The starting design is an antibody Fv set against the helices of methionine sulfoxide reductase A from Photobacterium. Every outcome here is a prediction drawn from a computed structure of the complex, and neither structures nor binding have been measured.

Target sequence: MSLKIKCEHMELTDLIKAVVSDYIEKMMVIDPEFKHLHVDIIKEDTGYAVDLNMDTEVFHKVSAKAHNVNLEECIKEAFFHFEKVVEKKAAHQ

Starting design: VH: QVQLQESGPGLVKPSETLSLTCAVSGYSISGGLLWGWIRQPPGKGLEWIGSISHNGKTQYNPSLKSRVTISVDTSKNQFSLKLSSVTAADTAVYYCAGIRFLTRDFPNWGQGTLVTVSS VL: QSVLTQPPSVSAAPGQKVTISCSGSSSNIGRYGVSWYQQLPGTAPKKLIYDNSRRASGIPDRFSGSKSGTSATLGITGLQTGDEADYYCGTLDSSLNNVFGGGTKLEIK

Folding the sequences together gives this model.
């Protein structure tokens, strides 16, 4: 799997890498053959935006995004939204 | 609606293997859920046994790991539990369940099936 | 002994409120989200709360969840006789194993 984390208007810290890595570890259980996962984190005037874009063998292209004033909550919401998208794609296979 | 139904023998002799199957309907087993087994001895609490992904990747409760095998059959939309070398301590209601892959909570449970270990 | 500690029982009258605690450690509750399950007599558990405070679909807002440090709390207000059940907390340990509390019997008197 190829992972890219990009931060705009803020630093990519070890804490961010650790938080994202915990979610990726859990995702790998259901789709271990991820081609790419891009995580884009942007500091905005009144909070953060997180965009997730994944290209996988099982679920193909999946994207999710979130906005929140709290960074950790924003990352969590983006991954929870991604979880819902994956669940919906699987509901009729 | 995701529906889960346990099946298998309700009586198992000591030292033999407990074997259960969970049929999943209303949702593809190759979906975004993990699949798991939880048990509950009569009058006691819940004990997670283990889980499996549709790819066959397993995780087992360390206290049971040496005796547990969980398997998945995607063509039948089913997954299974085998627990070897049972004793009276393995008498319990066994539940199959769906597990959300990130939050790891249990949104869907079967009705449960009692398995008694007795001569 | 459960990794997560819950009181064995709590009781209250109809219309009152109760809280049920779930105590763990920095390696489980302190790190991972907590879920709560209701088990009515003779039935399978039902999810009430996940990720500390998010209600499952169809769960009324008189059920609430919270976490502080290494302890989680389920709150139930406006108690009804139908709330008499066993309640379990659950989370992950540091190896990503699912773990449950020992359960709390809620008695409505």
């Amino acid at each position: 799997m190829s992972l890219k984390i990009k931060c705009e208007h803020m630093e990519l810290t070890d804490l961010i890498k650790a938080v994202v890595s915990d979610y990726i570890e859990k995702m790998m259980v259901i789709d271990p053959e991820f081609k790419h996962l891009h995580v884009d984190i942007i500091k905005e005037d009144t909070g953060y935006a997180v965009d997730l874009n994944m290209d996988t063998e099982v679920f193909h292209k999946v994207s999710a995004k979130a906005h929140n004033v709290n960074l950790e909550e924003c990352i969590k919401e983006a991954f929870f939204h991604f979880e819902k998208v994956v669940e919906k794609k699987a509901a009729h296979q | 609606q995701v529906q889960l139904q346990e099946s298998g023998p309700g009586l198992v002799k000591p030292s033999e293997t407990l074997s259960l199957t969970c049929a999943v309907s209303g949702y593809s087993i190759s979906g975004g859920l993990l699949w798991g087994w939880i048990r509950q001895p009569p009058g006691k609490g819940l004990e997670w046994i283990g889980s499996i992904s549709h790819n066959g990747k397993t995780q087992y409760n360390p206290s049971l790991k040496s005796r547990v095998t969980i398997s998945v059959d995607t063509s039948k939309n089913q997954f299974s539990l085998k627990l070897s070398s049972v004793t009276a301590a393995d008498t319990a209601v066994y539940y199959c369940a769906g597990i959300r892959f990130l939050t790891r909570d249990f949104p869907n449970w079967g009705q449960g099936t009692l398995v008694t270990v007795s001569s | 002994q459960s990794v997560l500690t819950q009181p064995p029982s709590v009781s209250a009258a109809p219309g009152q409120k109760v809280t049920i605690s779930c105590s763990g450690s920095s390696s489980n509750i302190g790190r991972y989200g907590v879920s709560w399950y209701q088990q009515l007599p003779g039935t399978a558990p039902k999810k009430l709360i996940y990720d500390n405070s998010r209600r499952a679909s169809g769960i009324p807002d008189r059920f609430s969840g919270s976490k502080s440090g290494t302890s989680a709390t389920l709150g139930i207000t406006g108690l009804q006789t139908g709330d008499e059940a066993d309640y379990y907390c659950g989370t992950l340990d540091s190896s990503l194993n699912n773990v449950f509390g020992g359960g709390t019997k809620l008695e409505i008197k």

Residues are numbered sequentially along each chain, and binder residues are marked heavy or light. Heavy CDR-H3 lies across the middle of the site. Heavy F101 and L102 rest on a largely hydrophobic surface that includes target Y23, M27, I30, F79 and V86, and both hydrogen-bond through their backbones to target E83. Heavy R100 forms salt bridges with target E83 and E87.

Around this loop, heavy L34 and CDR-H2 meet target V29 and I30, while heavy Y27 reaches target A90 and A91. Light D51 and R54 flank target F80 and pair with target K76 and E73, respectively.

## Heavy Y27F and T103K

The first mutant removes the hydroxyl from heavy Y27, which lies against target A90 and A91, and puts lysine in place of heavy T103, which touches target F80. Predicted affinity falls sharply, and the starting design remains the working design. The model cannot place the mutant reliably. A long cation may be awkward near target F80 and K76, but the two mutations cannot be separated.

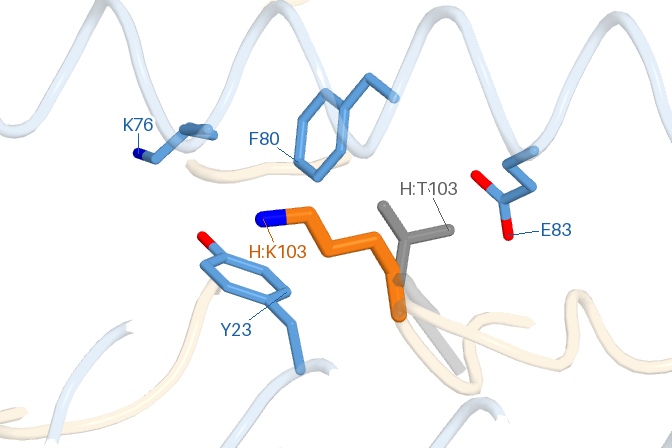
Heavy T103K is laid onto the earlier pose near target Y23, K76, F80 and E83, with the old side chain gray, the new one orange and target residues blue. Dashes in these pictures mark polar contacts in a single prediction; some don't hold up in repeat predictions, and the text doesn't count them.

## Heavy R100G

Heavy R100G removes the arginine that lies along target E83 and pairs with both E83 and E87. The result is a predicted gain, and this mutant becomes the working design.

Glycine only grazes target E83, and light D51 now sits near the like charge of target E73, so the contacts do not explain the improvement. Exposed salt bridges often repay little of the cost of shedding water, and glycine may also let the loop settle more easily.

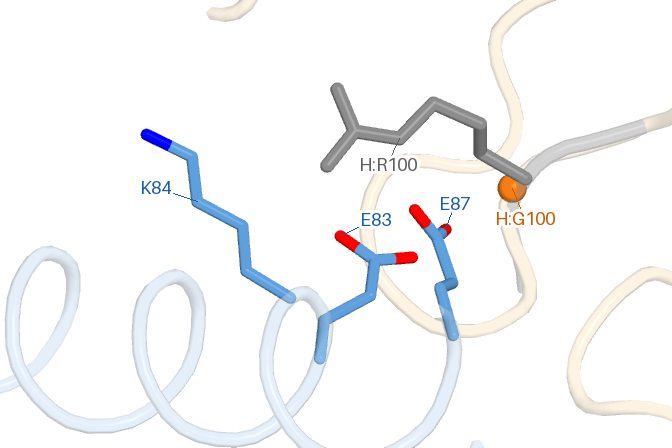
Heavy R100G is shown with target E83, K84 and E87.

## Heavy S53F and light S95N

Heavy S53, which touches target V29, becomes phenylalanine, and light S95, which has no lasting target contact, becomes asparagine. Predicted binding is essentially unchanged, and neither mutation is kept.

The new ring reaches target I30 and F59, while light N95 stays clear. Elsewhere, heavy Y27 and T103 gain hydrogen bonds and light R31 pairs with target E25. These additions bring no net benefit, perhaps because giving up target V29 offsets them.

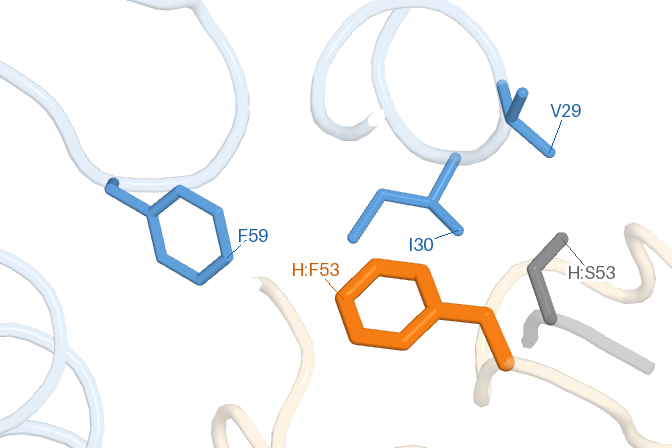
Heavy S53F is shown with target V29, I30 and F59.

## Heavy Y27V and L102D

Valine replaces heavy Y27 at target A90 and A91. Aspartate replaces heavy L102, whose side chain lies among target Y23, K26, M27, F79 and E83. The pair is computed to be strongly unfavorable and is dropped.

No dependable pose emerges. Burying a carboxylate among hydrophobic residues and beside target E83 is a plausible cause, although losing the tyrosine ring may also contribute.

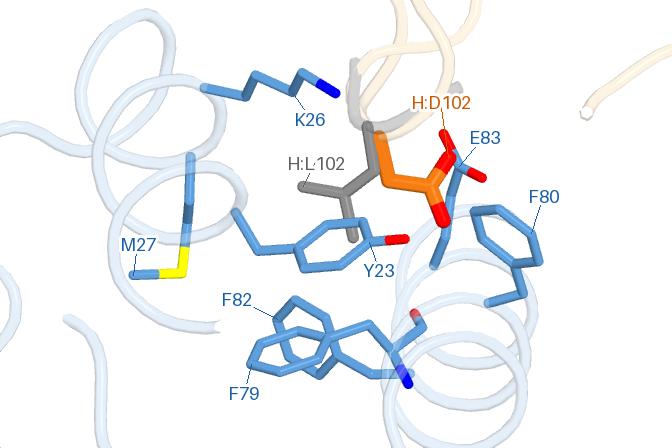
Heavy L102D is laid onto the earlier pose among target Y23, K26, M27, F79 and E83.

## Heavy F101H and light R54K

Heavy F101, which contacts target M27, I30, F82, E83 and V86, becomes histidine. Light R54, which pairs with target E73 and leans on F80, becomes lysine. There is a large predicted loss, so the working design stands.

The mutant's position on the target is uncertain. Histidine is smaller and more polar than phenylalanine, and lysine retains arginine's charge without its flat guanidinium group. Either could matter here.

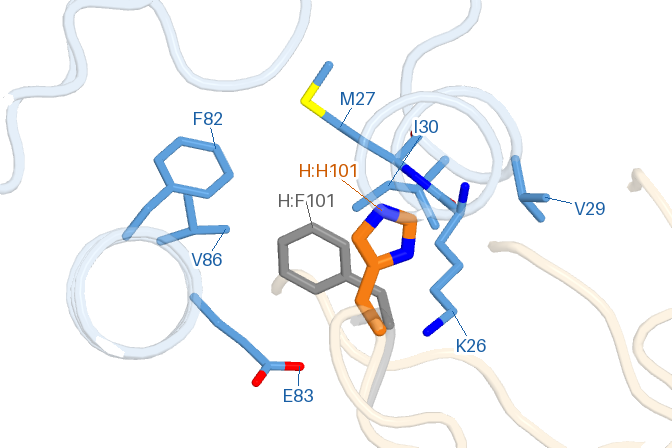
Heavy F101H is laid onto the earlier pose near target M27, I30, F82, E83 and V86.

## Heavy S30N and G32V

Both mutations lie in CDR-H1, where heavy S30 makes no persistent target contact and heavy G32 only brushes target I30, F59, V86 and A90. Predicted affinity rises, and both join heavy R100G in the working design.

Heavy V32 presses against target I30, V86 and E87, while heavy N30 stays out of contact. Heavy F101 gives up target M27 and F82. Valine plausibly fills a hydrophobic gap left by glycine, though this mutant alone cannot assign the credit.

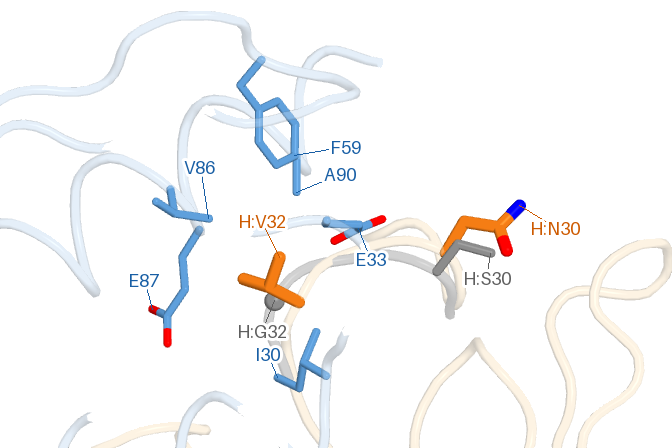
Heavy G32V and S30N are shown with target I30, F59, V86, E87 and A90.

## Heavy S28Y and S53D

Tyrosine replaces heavy S28, which has no regular target partner, and aspartate replaces heavy S53, now only lightly touching target V29. Predicted binding is much weaker, and both are discarded.

Heavy Y28 lies against target Q93 and hydrogen-bonds to its backbone. Heavy D53 still just grazes target V29, which heavy K57 no longer touches. A partnerless charge beside a hydrophobic patch could be costly, as could bulk near the target's C-terminus.

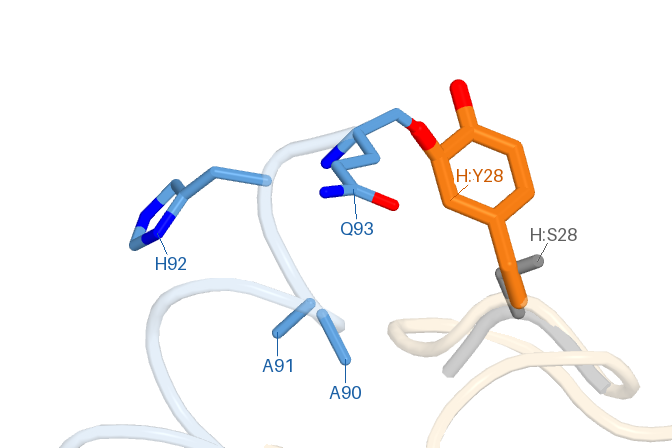
Heavy S28Y is shown with target A90, A91, H92 and Q93.

## Heavy S53H and L102I

Heavy S53, at the edge of target V29, becomes histidine. Heavy L102 becomes isoleucine; the leucine contacts target Y23, M27, F79 and E83, with backbone hydrogen bonds to K26 and E83. This mutant is expected to reduce affinity greatly and is not retained.

Heavy H53 touches target I30. Heavy I102 keeps the leucine's packing partners and adds target F80, but loses the hydrogen bond to K26. Branching next to the backbone may distort the loop, although the polar histidine could share the blame.

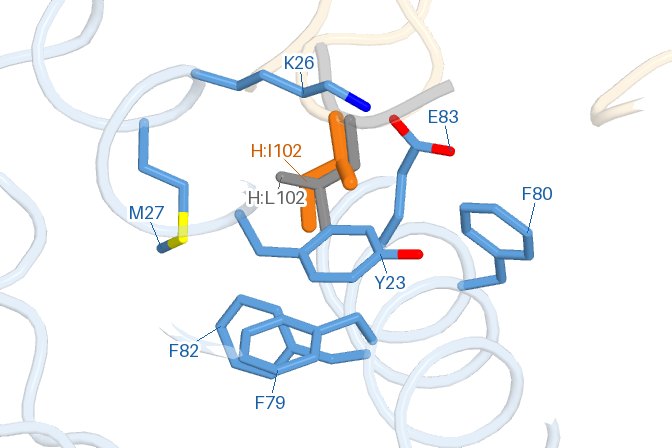
Heavy L102I is shown with target Y23, K26, M27, F79, F80 and E83.

## Heavy L34D and K57R

Heavy L34, which covers target V29 and I30, becomes aspartate. Heavy K57, which touches target V29 and hydrogen-bonds to the backbone of M28, becomes arginine. Predicted affinity falls steeply, and the working design is unchanged.

The model settles on no trustworthy arrangement. A charge pressed against two aliphatic side chains seems the likelier problem, but the arginine is not tested alone.

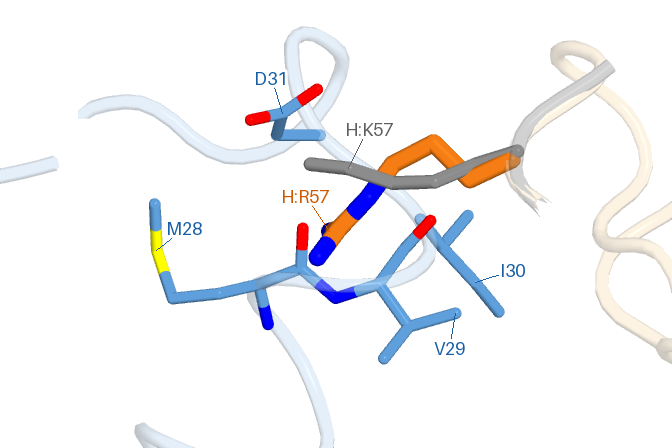
Heavy K57R is laid onto the earlier pose near target M28, V29, I30 and D31.

## Heavy V32G

This mutant returns heavy V32, which contacts target I30, V86 and E87, to glycine while keeping heavy N30. Predicted binding is weaker, so valine stays.

Glycine again only skims the surface, and the contacts gained by heavy S53, H54 and F101 do not compensate. The reversal isolates valine's contribution and supports the idea that it fills a gap between target I30 and V86.

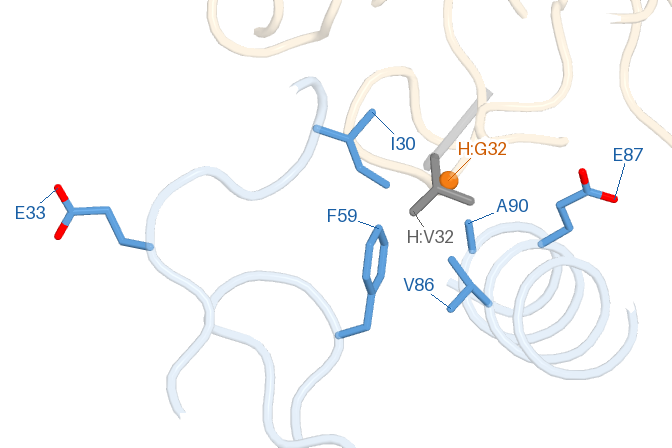
Heavy V32G is shown with target I30, F59, V86, E87 and A90.

## Heavy L34F

Heavy L34F puts an aromatic ring where leucine meets target V29 and I30. It is computed to be highly unfavorable and is set aside.

Phenylalanine touches only target I30. Heavy L102 loses its hydrogen bond to target K26, and light R31 loses a salt bridge with target D22. Changes this widespread suggest that the ring shifts how the Fv sits.

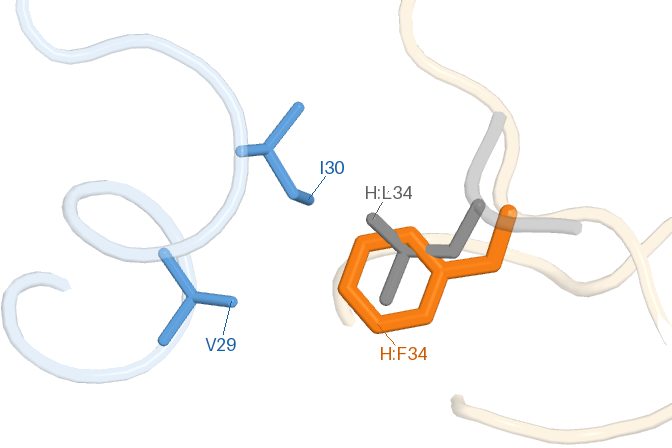
Heavy L34F is shown with target V29 and I30.

## Heavy L34I

Heavy L34I keeps the size of the side chain against target V29 and I30 but moves its branch point. The outcome is a predicted loss, milder than with phenylalanine, and leucine is retained.

Isoleucine also reaches only target I30, and heavy V32 loses target E87. Taken together, the substitutions suggest that this position needs leucine's shape as well as its hydrophobicity.

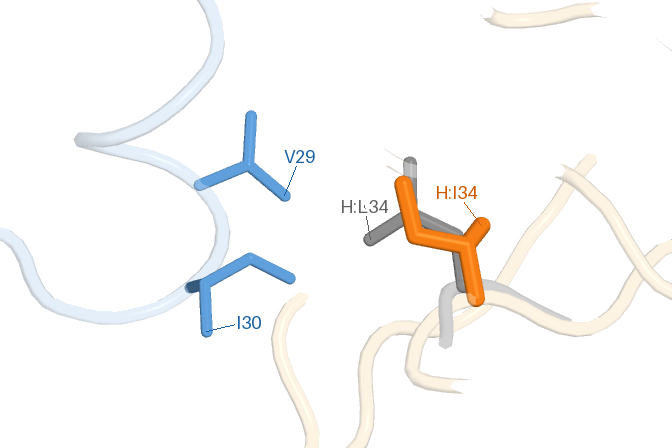
Heavy L34I is shown with target V29 and I30.

## Heavy S28R

Arginine replaces heavy S28, which has no consistent contact in the working design. Predicted affinity falls, and serine remains.

Heavy R28 hydrogen-bonds to the backbone of target A90 and touches Q93, so the new contacts do not account for the loss. As with tyrosine, a large side chain engaging the probably mobile end of the target may cost more than it returns.

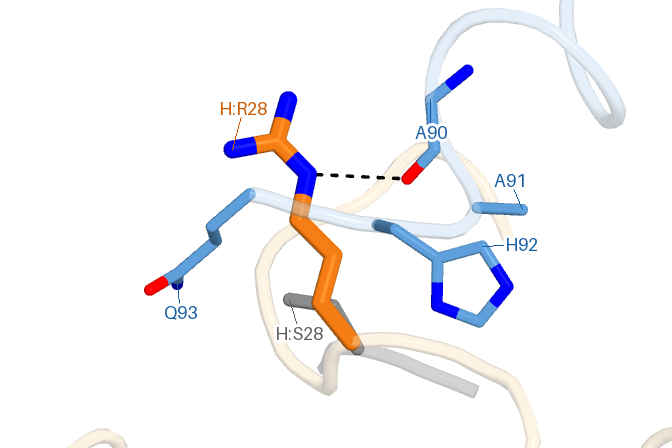
Heavy S28R is shown with target A90, A91, H92 and Q93.

## Heavy L102Y

Heavy L102Y enlarges the residue seated among target Y23, M27, F79 and E83. The predicted loss is large, and the mutation is not adopted.

Tyrosine preserves both backbone hydrogen bonds, but its side chain lies against target Y23, K26 and F80, leaving M27 and F79. It probably cannot fit the recess that leucine occupies. A close fit for leucine would also be consistent with the aspartate and isoleucine mutants.

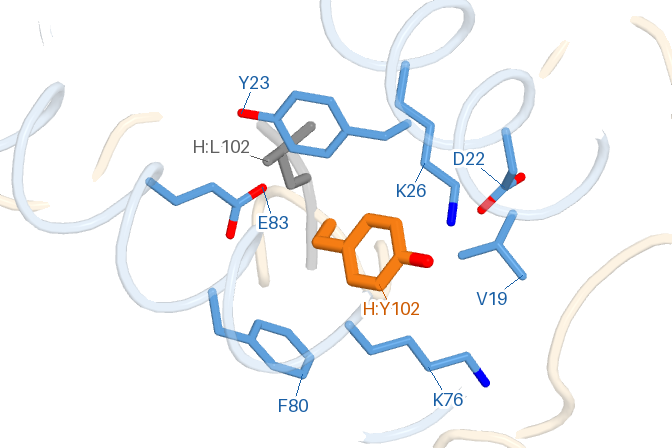
Heavy L102Y is shown with target Y23, K26, F80 and E83.

## Heavy L33F

Phenylalanine replaces heavy L33, which lies against target E87. The mutation is expected to enhance affinity and enters the working design.

The ring still contacts only target E87, but heavy V32 gains target A90, heavy F101 regains M27, and heavy T103 packs against E83. The benefit may therefore come from better seating of neighboring residues. Heavy K57 loses target V29, as it does in several mutants predicted to be weaker, so that contact is a poor guide to outcome.

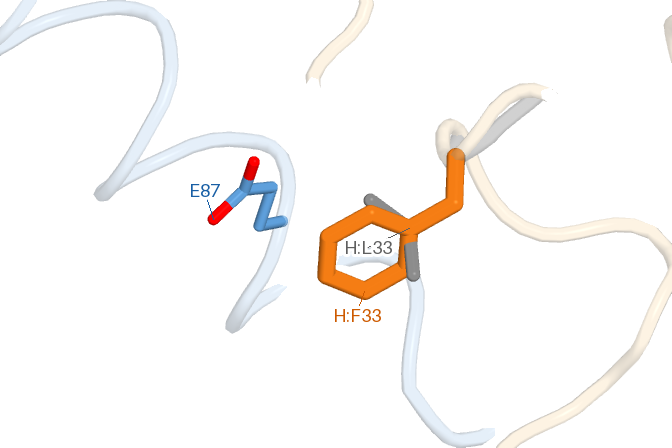
Heavy L33F is shown with target E87.

## Light Y50K

Light Y50, a framework residue in glancing contact with target K84, becomes lysine. Predicted affinity holds about level, and tyrosine is kept.

Light K50 lies near the like charge of target K84, while light Y32 gains contact with target K26. Solvent may screen the repulsion at this peripheral position.

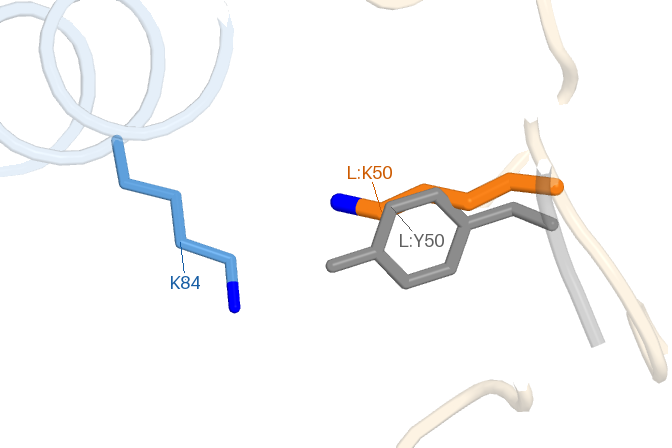
Light Y50K is shown with target K84.

## What the predictions favor

The best design carries heavy S30N, G32V, L33F and R100G with the original light chain. Its predicted binding is much stronger than that of the starting design, and its interface is modeled with confidence.

Final design: VH: QVQLQESGPGLVKPSETLSLTCAVSGYSINGVFLWGWIRQPPGKGLEWIGSISHNGKTQYNPSLKSRVTISVDTSKNQFSLKLSSVTAADTAVYYCAGIGFLTRDFPNWGQGTLVTVSS VL: QSVLTQPPSVSAAPGQKVTISCSGSSSNIGRYGVSWYQQLPGTAPKKLIYDNSRRASGIPDRFSGSKSGTSATLGITGLQTGDEADYYCGTLDSSLNNVFGGGTKLEIK

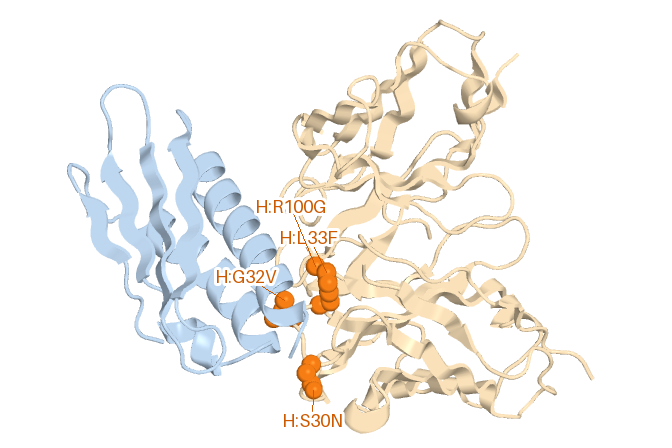
The whole final complex is shown with the target pale blue, the binder pale orange and side chains that differ from the start as orange spheres.

The predictions favor closely fitted hydrophobic side chains at the center. Heavy F101 covers target M27, I30, F34 and V86, heavy L102 sits among target Y23, M27 and F79, and the backbone of heavy residues 101 to 103 hydrogen-bonds to target E83. Single mutations support leucine at heavy 34 and 102, valine over glycine at heavy 32, phenylalanine over leucine at heavy 33, and glycine over arginine at heavy 100.

Heavy Y27 at target A90 and A91, and light D51 and R54 around target E73, K76 and F80, hold the edges of the modeled site. They are reasonable to keep, though none is tested alone, and no separate benefit is shown for heavy N30.

The predictions argue against aromatic rings at heavy 34 or 102, isoleucine at heavy 34 and large side chains at heavy 28. Less directly, they discourage charged or polar groups on the hydrophobic surface. On this target, added hydrogen bonds and salt bridges are a less reliable sign of predicted affinity than side chains that fit.